# A minibinder interface on an actinomycete YbjN domain

The surface covered by the binder joined a stretch of β-sheet and its loops to neighbouring helices, with aromatic and aliphatic side chains lying among charged ones. It belonged to a YbjN domain-containing protein from Actinomycetes, and the binder was a 64-residue helical miniprotein. All structures and changes in binding described here were computed, not measured.

Target sequence: MTAPIDAAERNRLDVVIDDTLKDLCLAYDHVDTGSFLVTLEGEHKLRTMTWLVVQDHTLLVEAFFMRAPAENAAGTYGFLLGRNAKTYGVHFSIDRVGDIFLTGQVPLLAVTAEEIDRILGCVGSYADENFDPAIALGFASAIEREKAWRAKLAADAGSATKPG

Starting binder: DEELDELLKQLDEAAEAGDYEKAEKLAKKIVKVVRNSAKAYRYLQDTFFSGPGAVANLILQRYL

Modelled complex:
């Protein structure tokens, strides 16, 4: 087992990551040395907020994907667990309360501009591609309530003009 | 933090009332707050997602 990263190497990796995010033209907040909050934009999941955090031996990649399902947790988690068979560098995971993340750890020796680009591309793609199916499983009743409300709003607007 | 807490409360209230347009507008305001502050986003992760109902969560998580 190798020694934990020292301050000089943390600073070097901080520059590598910062330069990479700039070169990729990504929106991000450089929170602290070795800590970055990256905004990945998608078509279906409009934003995926992704942490990149330099730790003792690895770069932690952690992106919030979806709230714990309101219903059908077994179906929702089973779907995402099945997707893990094909993911690169990150996987769907849950925290103590069942909230769903895309999580990965990159060995520090493998942290390069190319690997950062690849992993962030994967996070963005996996989040965007799987969001609608997962939401449809875990929030089906909320979706139906929202649909009914939108239909009622449209019907009311056809009968009388409403503000907003 | 106080601004974010108030916005989250208003979002949950709007979703409970079925006021979809107000809820969506509030969700977009929350996004603006957390987009400009990793501290605010961390706070949201630690506190919001334990409280509001499913419709508020559905609406907000489209943007986050």
């Amino acid at each position: 087992m190798t020694a934990p990263i020292d301050a000089a190497e943390r600073n070097r990796l901080d520059v590598v990551i910062d330069d990479t995010l700039k070169d990729l033209c990504l929106a991000y907040d450089h929170v602290d040395t070795g800590s970055f909050l990256v905004t990945l934009e998608g078509e279906h999941k409009l934003r995926t907020m992704t942490w990149l955090v330099v730790q003792d031996h690895t770069l932690l990649v952690e992106a919030f994907f979806m709230r714990a399902p309101a219903e059908n947790a077994a179906g929702t988690y089973g779907f995402l667990l099945g997707r893990n068979a094909k993911t690169y560098g990150v996987h769907f995971s849950i925290d103590r309360v069942g909230d769903i993340f895309l999580t990965g750890q990159v060995p520090l020796l493998a942290v390069t501009a190319e690997e950062i680009d690849r992993i962030l591309g994967c996070v963005g793609s996996y989040a965007d591609e799987n969001f609608d199916p997962a939401i449809a499983l875990g929030f089906a009743s909320a979706i139906e309530r929202e649909k009914a409300w939108r239909a009622k709003l449209a019907a009311d607007a056809g009968s009388a003009t409403k503000p907003g | 933090d106080e601004e974010l807490d108030e916005l989250l409360k208003q979002l949950d209230e709007a979703a409970e009332a079925g006021d979809y347009e107000k809820a969506e507008k509030l969700a977009k305001k929350i996004v603006k707050v957390v987009r400009n502050s990793a501290k605010a986003y961390r706070y949201l992760q630690d506190t919001f997602f334990s409280g509001p109902g499913a419709v508020a969560n559905l609406i907000l998580q489209r943007y986050l």

Each mutant was made from, and compared with, the working design, meaning the best one up to that point. Changes always refer to binder residues.

## Helix 4 and its neighbours

Arg42→Tyr + Gln61→Tyr was predicted to bind far worse. Arg42, in helix 3, had rested on target Trp51. Gln61, in helix 4, had lain against target Arg67, Phe131, Ile135 and Phe139, its side chain hydrogen-bonding to the Arg67 backbone. A rigid ring may have been too bulky there, but the mutant could not be placed reliably, and either change could have been responsible.

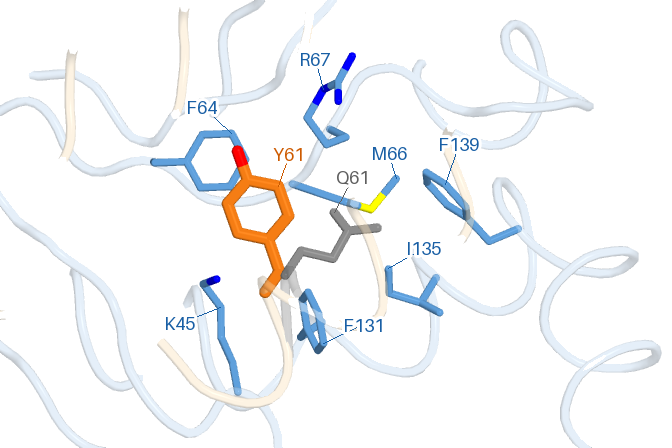
Gln61→Tyr, laid onto the earlier design's pose near target Arg67, Phe131 and Phe139, with the old side chain gray, the new one orange and target residues blue. Dashes in these pictures mark polar contacts in a single prediction; the text follows the consensus of the predictions, so the two can differ.

Ala54→Leu + Gln61→Met came out level in the prediction. Leu54, early in helix 4, kept alanine's contact with target Phe139 and reached Ala70. Met61 lost the hydrogen bond to the target's Arg67 backbone and the Ile135 contact, but touched Met66. Being unbranched and flexible, methionine plausibly fitted the space glutamine had filled.

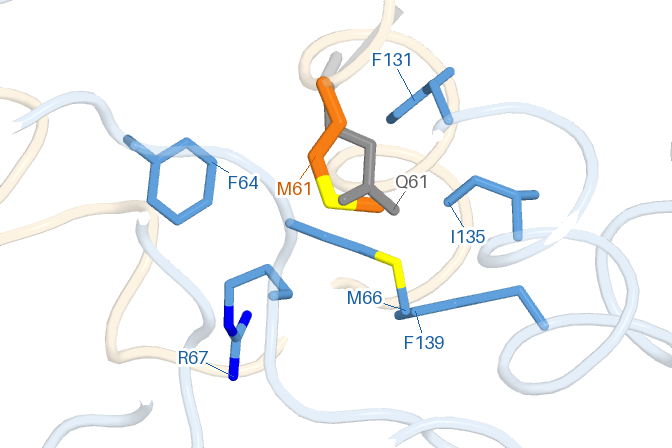
Gln61→Met among target Met66, Arg67, Phe131 and Phe139.

Tyr20→Trp + Tyr63→Glu was expected to make little difference. In helix 2, Trp20 stayed on target Glu146 but traded Arg150, tyrosine's hydrogen-bond partner, for Trp149. Near the binder's C-terminus, Glu63 gave up target Leu46 and formed a backbone hydrogen bond to Arg47. Gains and losses may have cancelled.

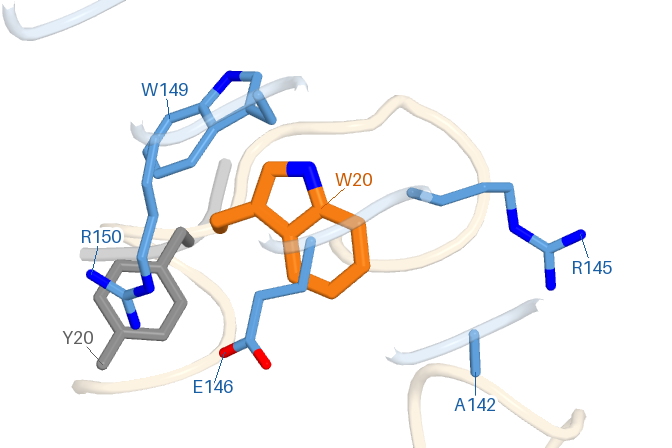
Tyr20→Trp beside target Glu146, Trp149 and Arg150.

The calculation disfavored Tyr20→Trp + Gln61→His. The mutant's position on the target was uncertain, so its contacts could not be read. Since Trp20 had been tolerated in another pairing, suspicion fell on the histidine ring replacing the slender glutamine.

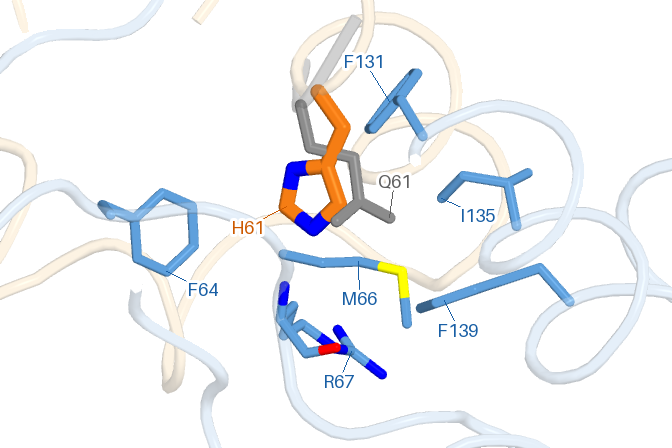
Gln61→His near target Arg67, Phe131, Ile135 and Phe139.

Val55→Glu was predicted to bind about as well as the working design. This helix 4 valine had leaned on target Ala142 and Arg145, whereas glutamate formed a salt bridge with Arg145. The ion pair perhaps only repaid the lost nonpolar contact.

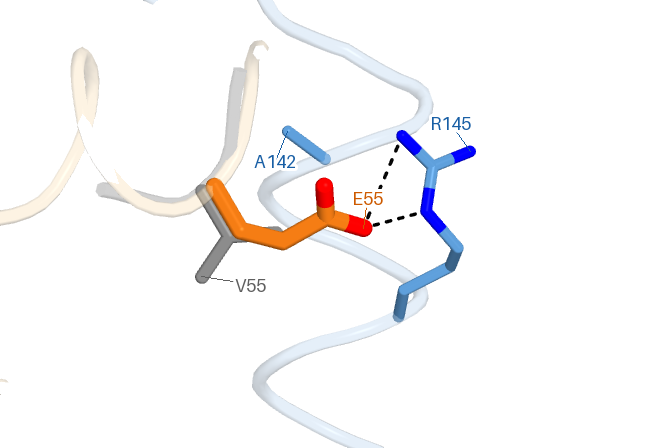
Val55→Glu with target Ala142 and Arg145.

Gln61→Leu was expected to be a weaker binder, and no dependable model of the complex emerged. This single change showed that hydrophobicity was not enough beside the target's phenylalanines. Methionine had also lacked glutamine's amide, so leucine's shorter, branched shape was the likelier problem.

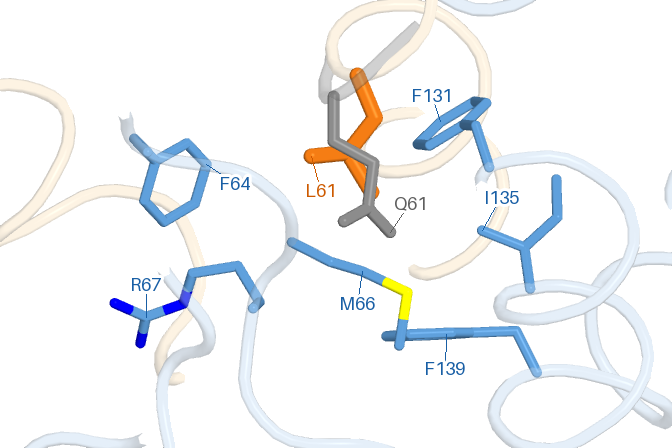
Gln61→Leu near target Met66, Arg67, Phe131 and Phe139.

Gln45→Val + Arg62→Trp came out behind in the prediction. Gln45, in helix 3, had hydrogen-bonded to target Trp51, and Arg62, in helix 4, had paired with target Glu146. Neither new side chain could reproduce its predecessor's polar interaction, but the binding geometry was unresolved and the two effects could not be separated.

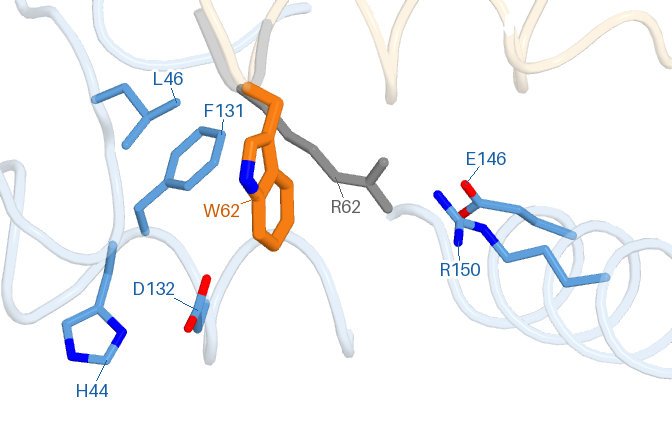
Arg62→Trp near target Leu46, Asp132, Glu146 and Arg150.

Ala54→Pro + Gln61→Ala was predicted to bind worse, again without a trustworthy placement. Alanine was presumably too short to fill the space Gln61 had occupied or to bond to the target's Arg67 backbone. The contribution of proline, next to target Phe139, was not isolated.

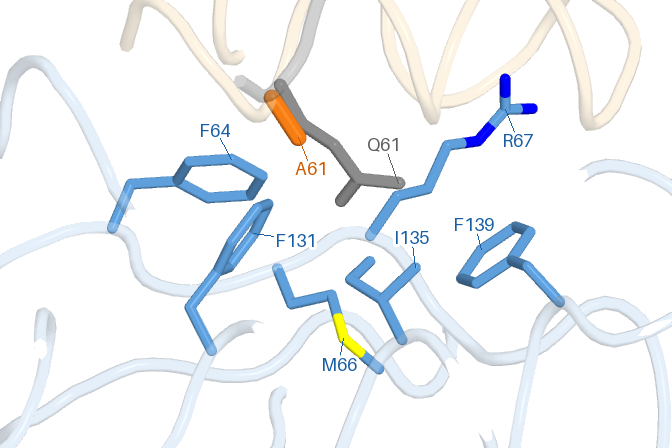
Gln61→Ala near target Arg67, Phe131, Ile135 and Phe139.

For Glu21→Asp + Leu58→Tyr, predicted binding was essentially unchanged. Asp21, in helix 2, exchanged a contact with target Leu153 for a salt bridge to Arg150. Tyr58, in helix 4, retained leucine's contacts with target Phe139, Ala142, Ile143 and Glu146, adding Ile135 and a hydrogen bond to Glu146. The site apparently had room for a ring, although binder Tyr20 lost target Arg150 and binder Ala54 lost target Phe139.

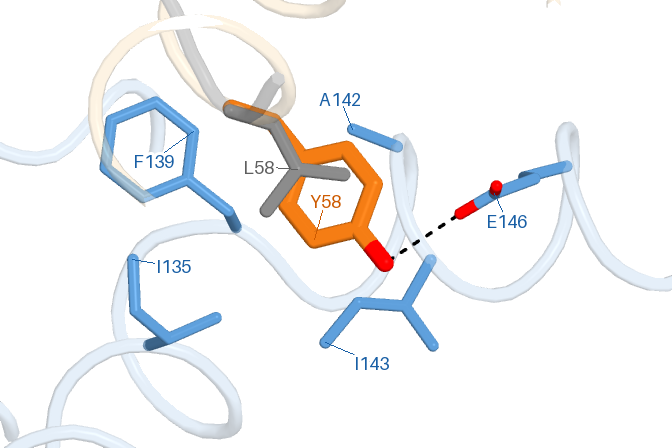
Leu58→Tyr against target Ile135, Phe139, Ala142, Ile143 and Glu146.

## Helix 3 and the ends of helix 4

Arg42→Tyr alone was neither favored nor disfavored by the calculation. Tyrosine lay on target Trp51 as arginine had, suggesting that either flat group could cover the indole. This pointed to Gln61→Tyr as the main liability in the earlier pairing.

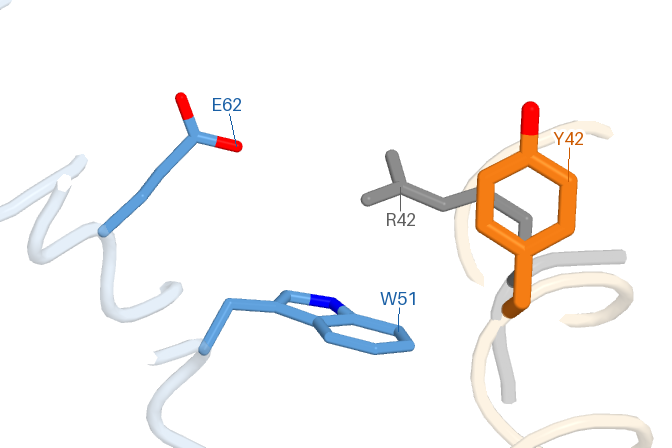
Arg42→Tyr beside target Trp51 and Glu62.

Pro52→Gln was expected to be a stronger binder and became the working design. Neither residue, in the loop before helix 4, touched the target consistently. Nearby, binder Asn57 gained target Phe139, while binder Ala38 lost target Val31 and Trp51. Removing proline may have let the loop relax, but the contacts did not explain the gain.

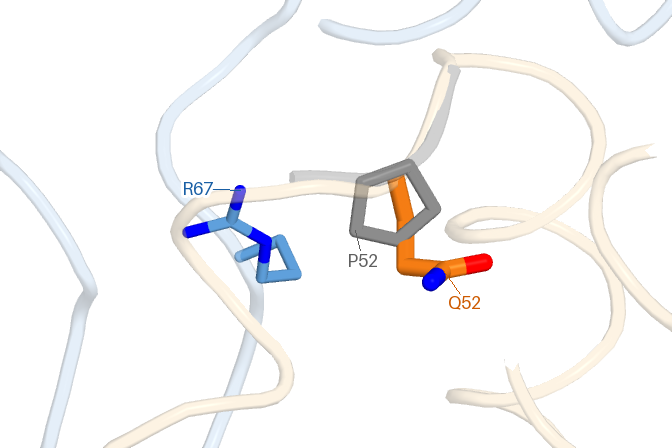
Pro52→Gln, shown with target Arg67.

Ala38→Val was expected to hurt. At the start of helix 3, valine kept alanine's contacts with target Asp29 and Leu37 and added target Val31. However, hydrogen bonds from binder Gln45 to target Trp51 and from the binder's Leu64 backbone to target Lys45 disappeared. The branched side chain may have nudged the helix off the sheet.

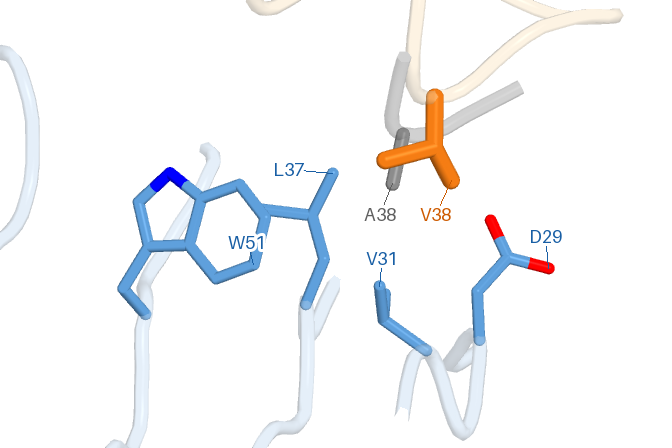
Ala38→Val against target Asp29, Val31, Leu37 and Trp51.

Tyr63→Val was disfavored by the calculation. Valine left target Leu46 and made a backbone hydrogen bond to Arg47, while binder Leu64 lost its bond to target Lys45. Glu63 had made the same trade in a neutral pairing, so losing Leu46 was an incomplete explanation. Valine's poor helix propensity may have contributed.

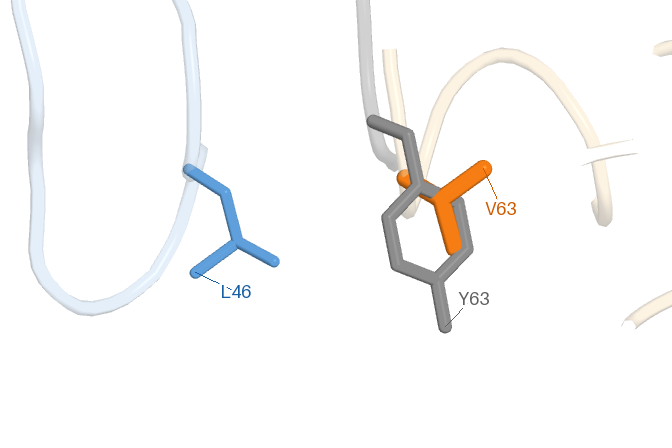
Tyr63→Val beside target Leu46.

## The rim around target Arg145

Val31→Ala + Val55→Asn was predicted to bind far better, and both changes joined Gln52 in the working design. Shortening residue 31, in helix 2, nearly removed its contact with target Arg47. Residue 55 moved from target Ala142 to Arg145, which also gained hydrogen bonds from binder Tyr20 and the backbones of binder Ala15 and Glu16. This network plausibly outweighed the lost salt bridge between binder Arg62 and target Glu146, though neither change could be credited alone.

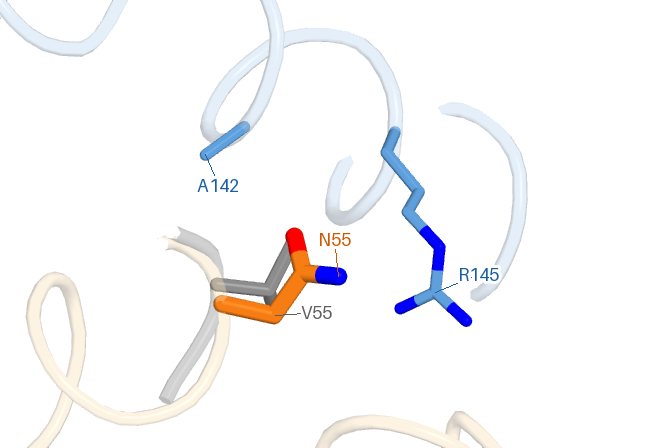
Val55→Asn with target Ala142 and Arg145.

Ala15→Glu + Tyr20→Glu came out far behind in the prediction. Residue 15, in helix 1, lost steady contact with the target, and the hydrogen bonds from binder residues 15, 16 and 20 to target Arg145 all vanished. Glu20 also lost tyrosine's contact with target Trp149 and put a negative charge near target Glu146. Repulsion and the dismantled network probably both mattered.

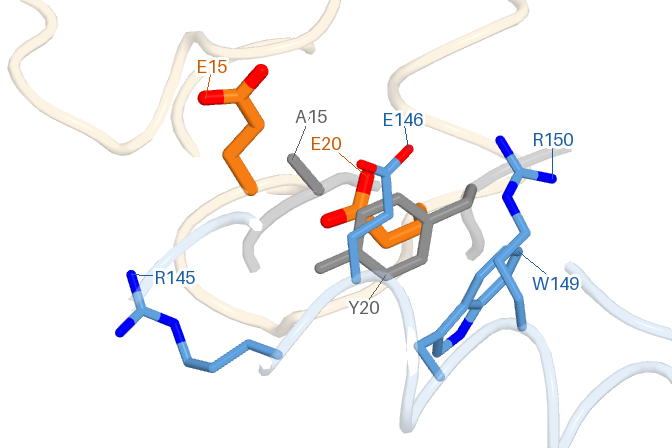
Ala15→Glu + Tyr20→Glu near target Arg145, Glu146, Trp149 and Arg150.

## The loop into helix 4 and its surroundings

The calculation favored Asn36→Ser + Ala54→Pro, and the pair was carried forward. At the end of helix 2, serine gave up asparagine's contacts with target Ala27 and Tyr28. Pro54 kept target Phe139 and added Ala70, while binder Phe48, in the preceding loop, shifted its packing from target Arg67 to Arg96 and Val97. Proline often suits a helix's first turn and may have helped here, with Gln61 intact, but its share was not isolated.

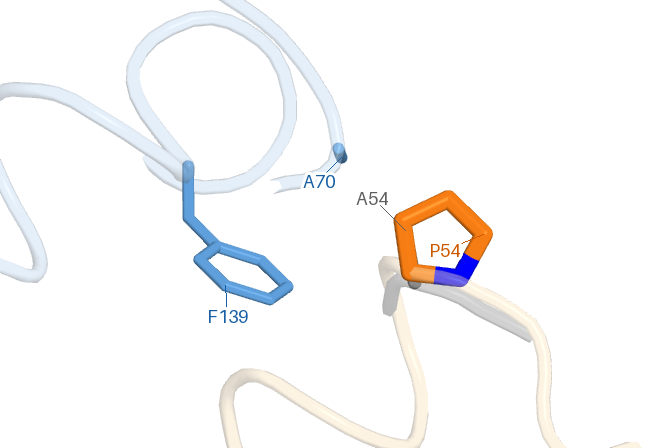
Ala54→Pro against target Ala70 and Phe139.

Phe48→Ile + Pro54→Leu was expected to be a much weaker binder. Ile48 kept the backbone hydrogen bond to target Arg67 but packed against that residue instead of Arg96 and Val97. Leu54 added target Ala142 to proline's contacts, while binder Asn57 lost target Phe139 and binder Gln45 lost target Trp51. Leu54 had been tolerated earlier, so losing the phenylalanine ring was a plausible cause, as was losing proline's rigidity.

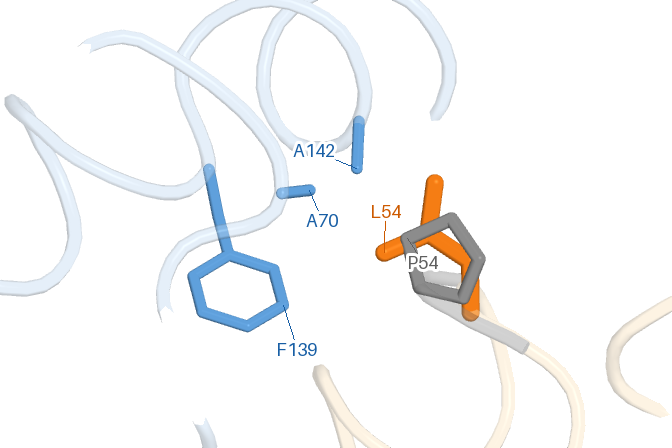
Pro54→Leu with target Ala70, Phe139 and Ala142.

## What the target wants

The best design carried Val31→Ala + Asn36→Ser + Pro52→Gln + Ala54→Pro + Val55→Asn. It had a confidently modelled interface and was predicted to bind far better than the starting design.

Final binder: DEELDELLKQLDEAAEAGDYEKAEKLAKKIAKVVRSSAKAYRYLQDTFFSGQGPNANLILQRYL

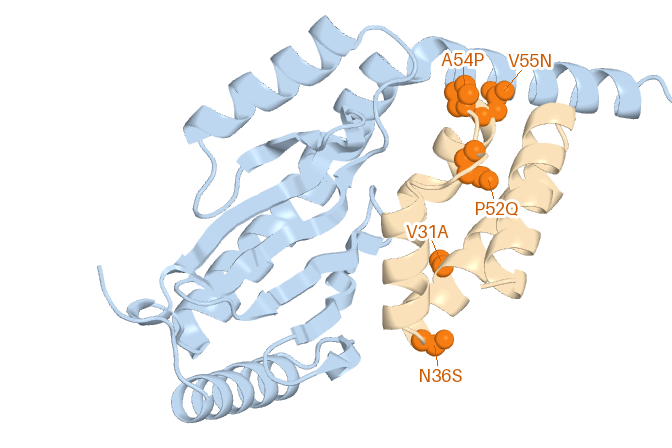
The final complex, with the target pale blue, the binder pale orange and side chains that differ from the start as orange spheres.

The predictions favored an interface centred on binder helix 4. Position 61 called for a long, unbranched side chain, with glutamine bonding to the target's Arg67 backbone and methionine tolerated in one pairing. Leu58 and Pro54 covered target Phex139's hydrophobic patch, and binder Arg62 ended up paired with target Asp132. On the target's sheet, the models favored a small residue at binder position 38 and accepted arginine or tyrosine at 42, with binder Tyr41 and Gln45 also meeting target Trp51. At the rim, they favored an aromatic at binder position 20 and hydrogen bonds to target Arg145.

The calculations argued against rings, leucine or alanine at binder position 61, valine at 38 or 63, an acid at 20 beside target Glu146, and trimming binder Phe48, although several of these were tested only in pairs. Added bulk or a new salt bridge did not by itself improve predicted binding. Every mutant carried forward included a change in or beside the start of helix 4, at position 52, 54 or 55.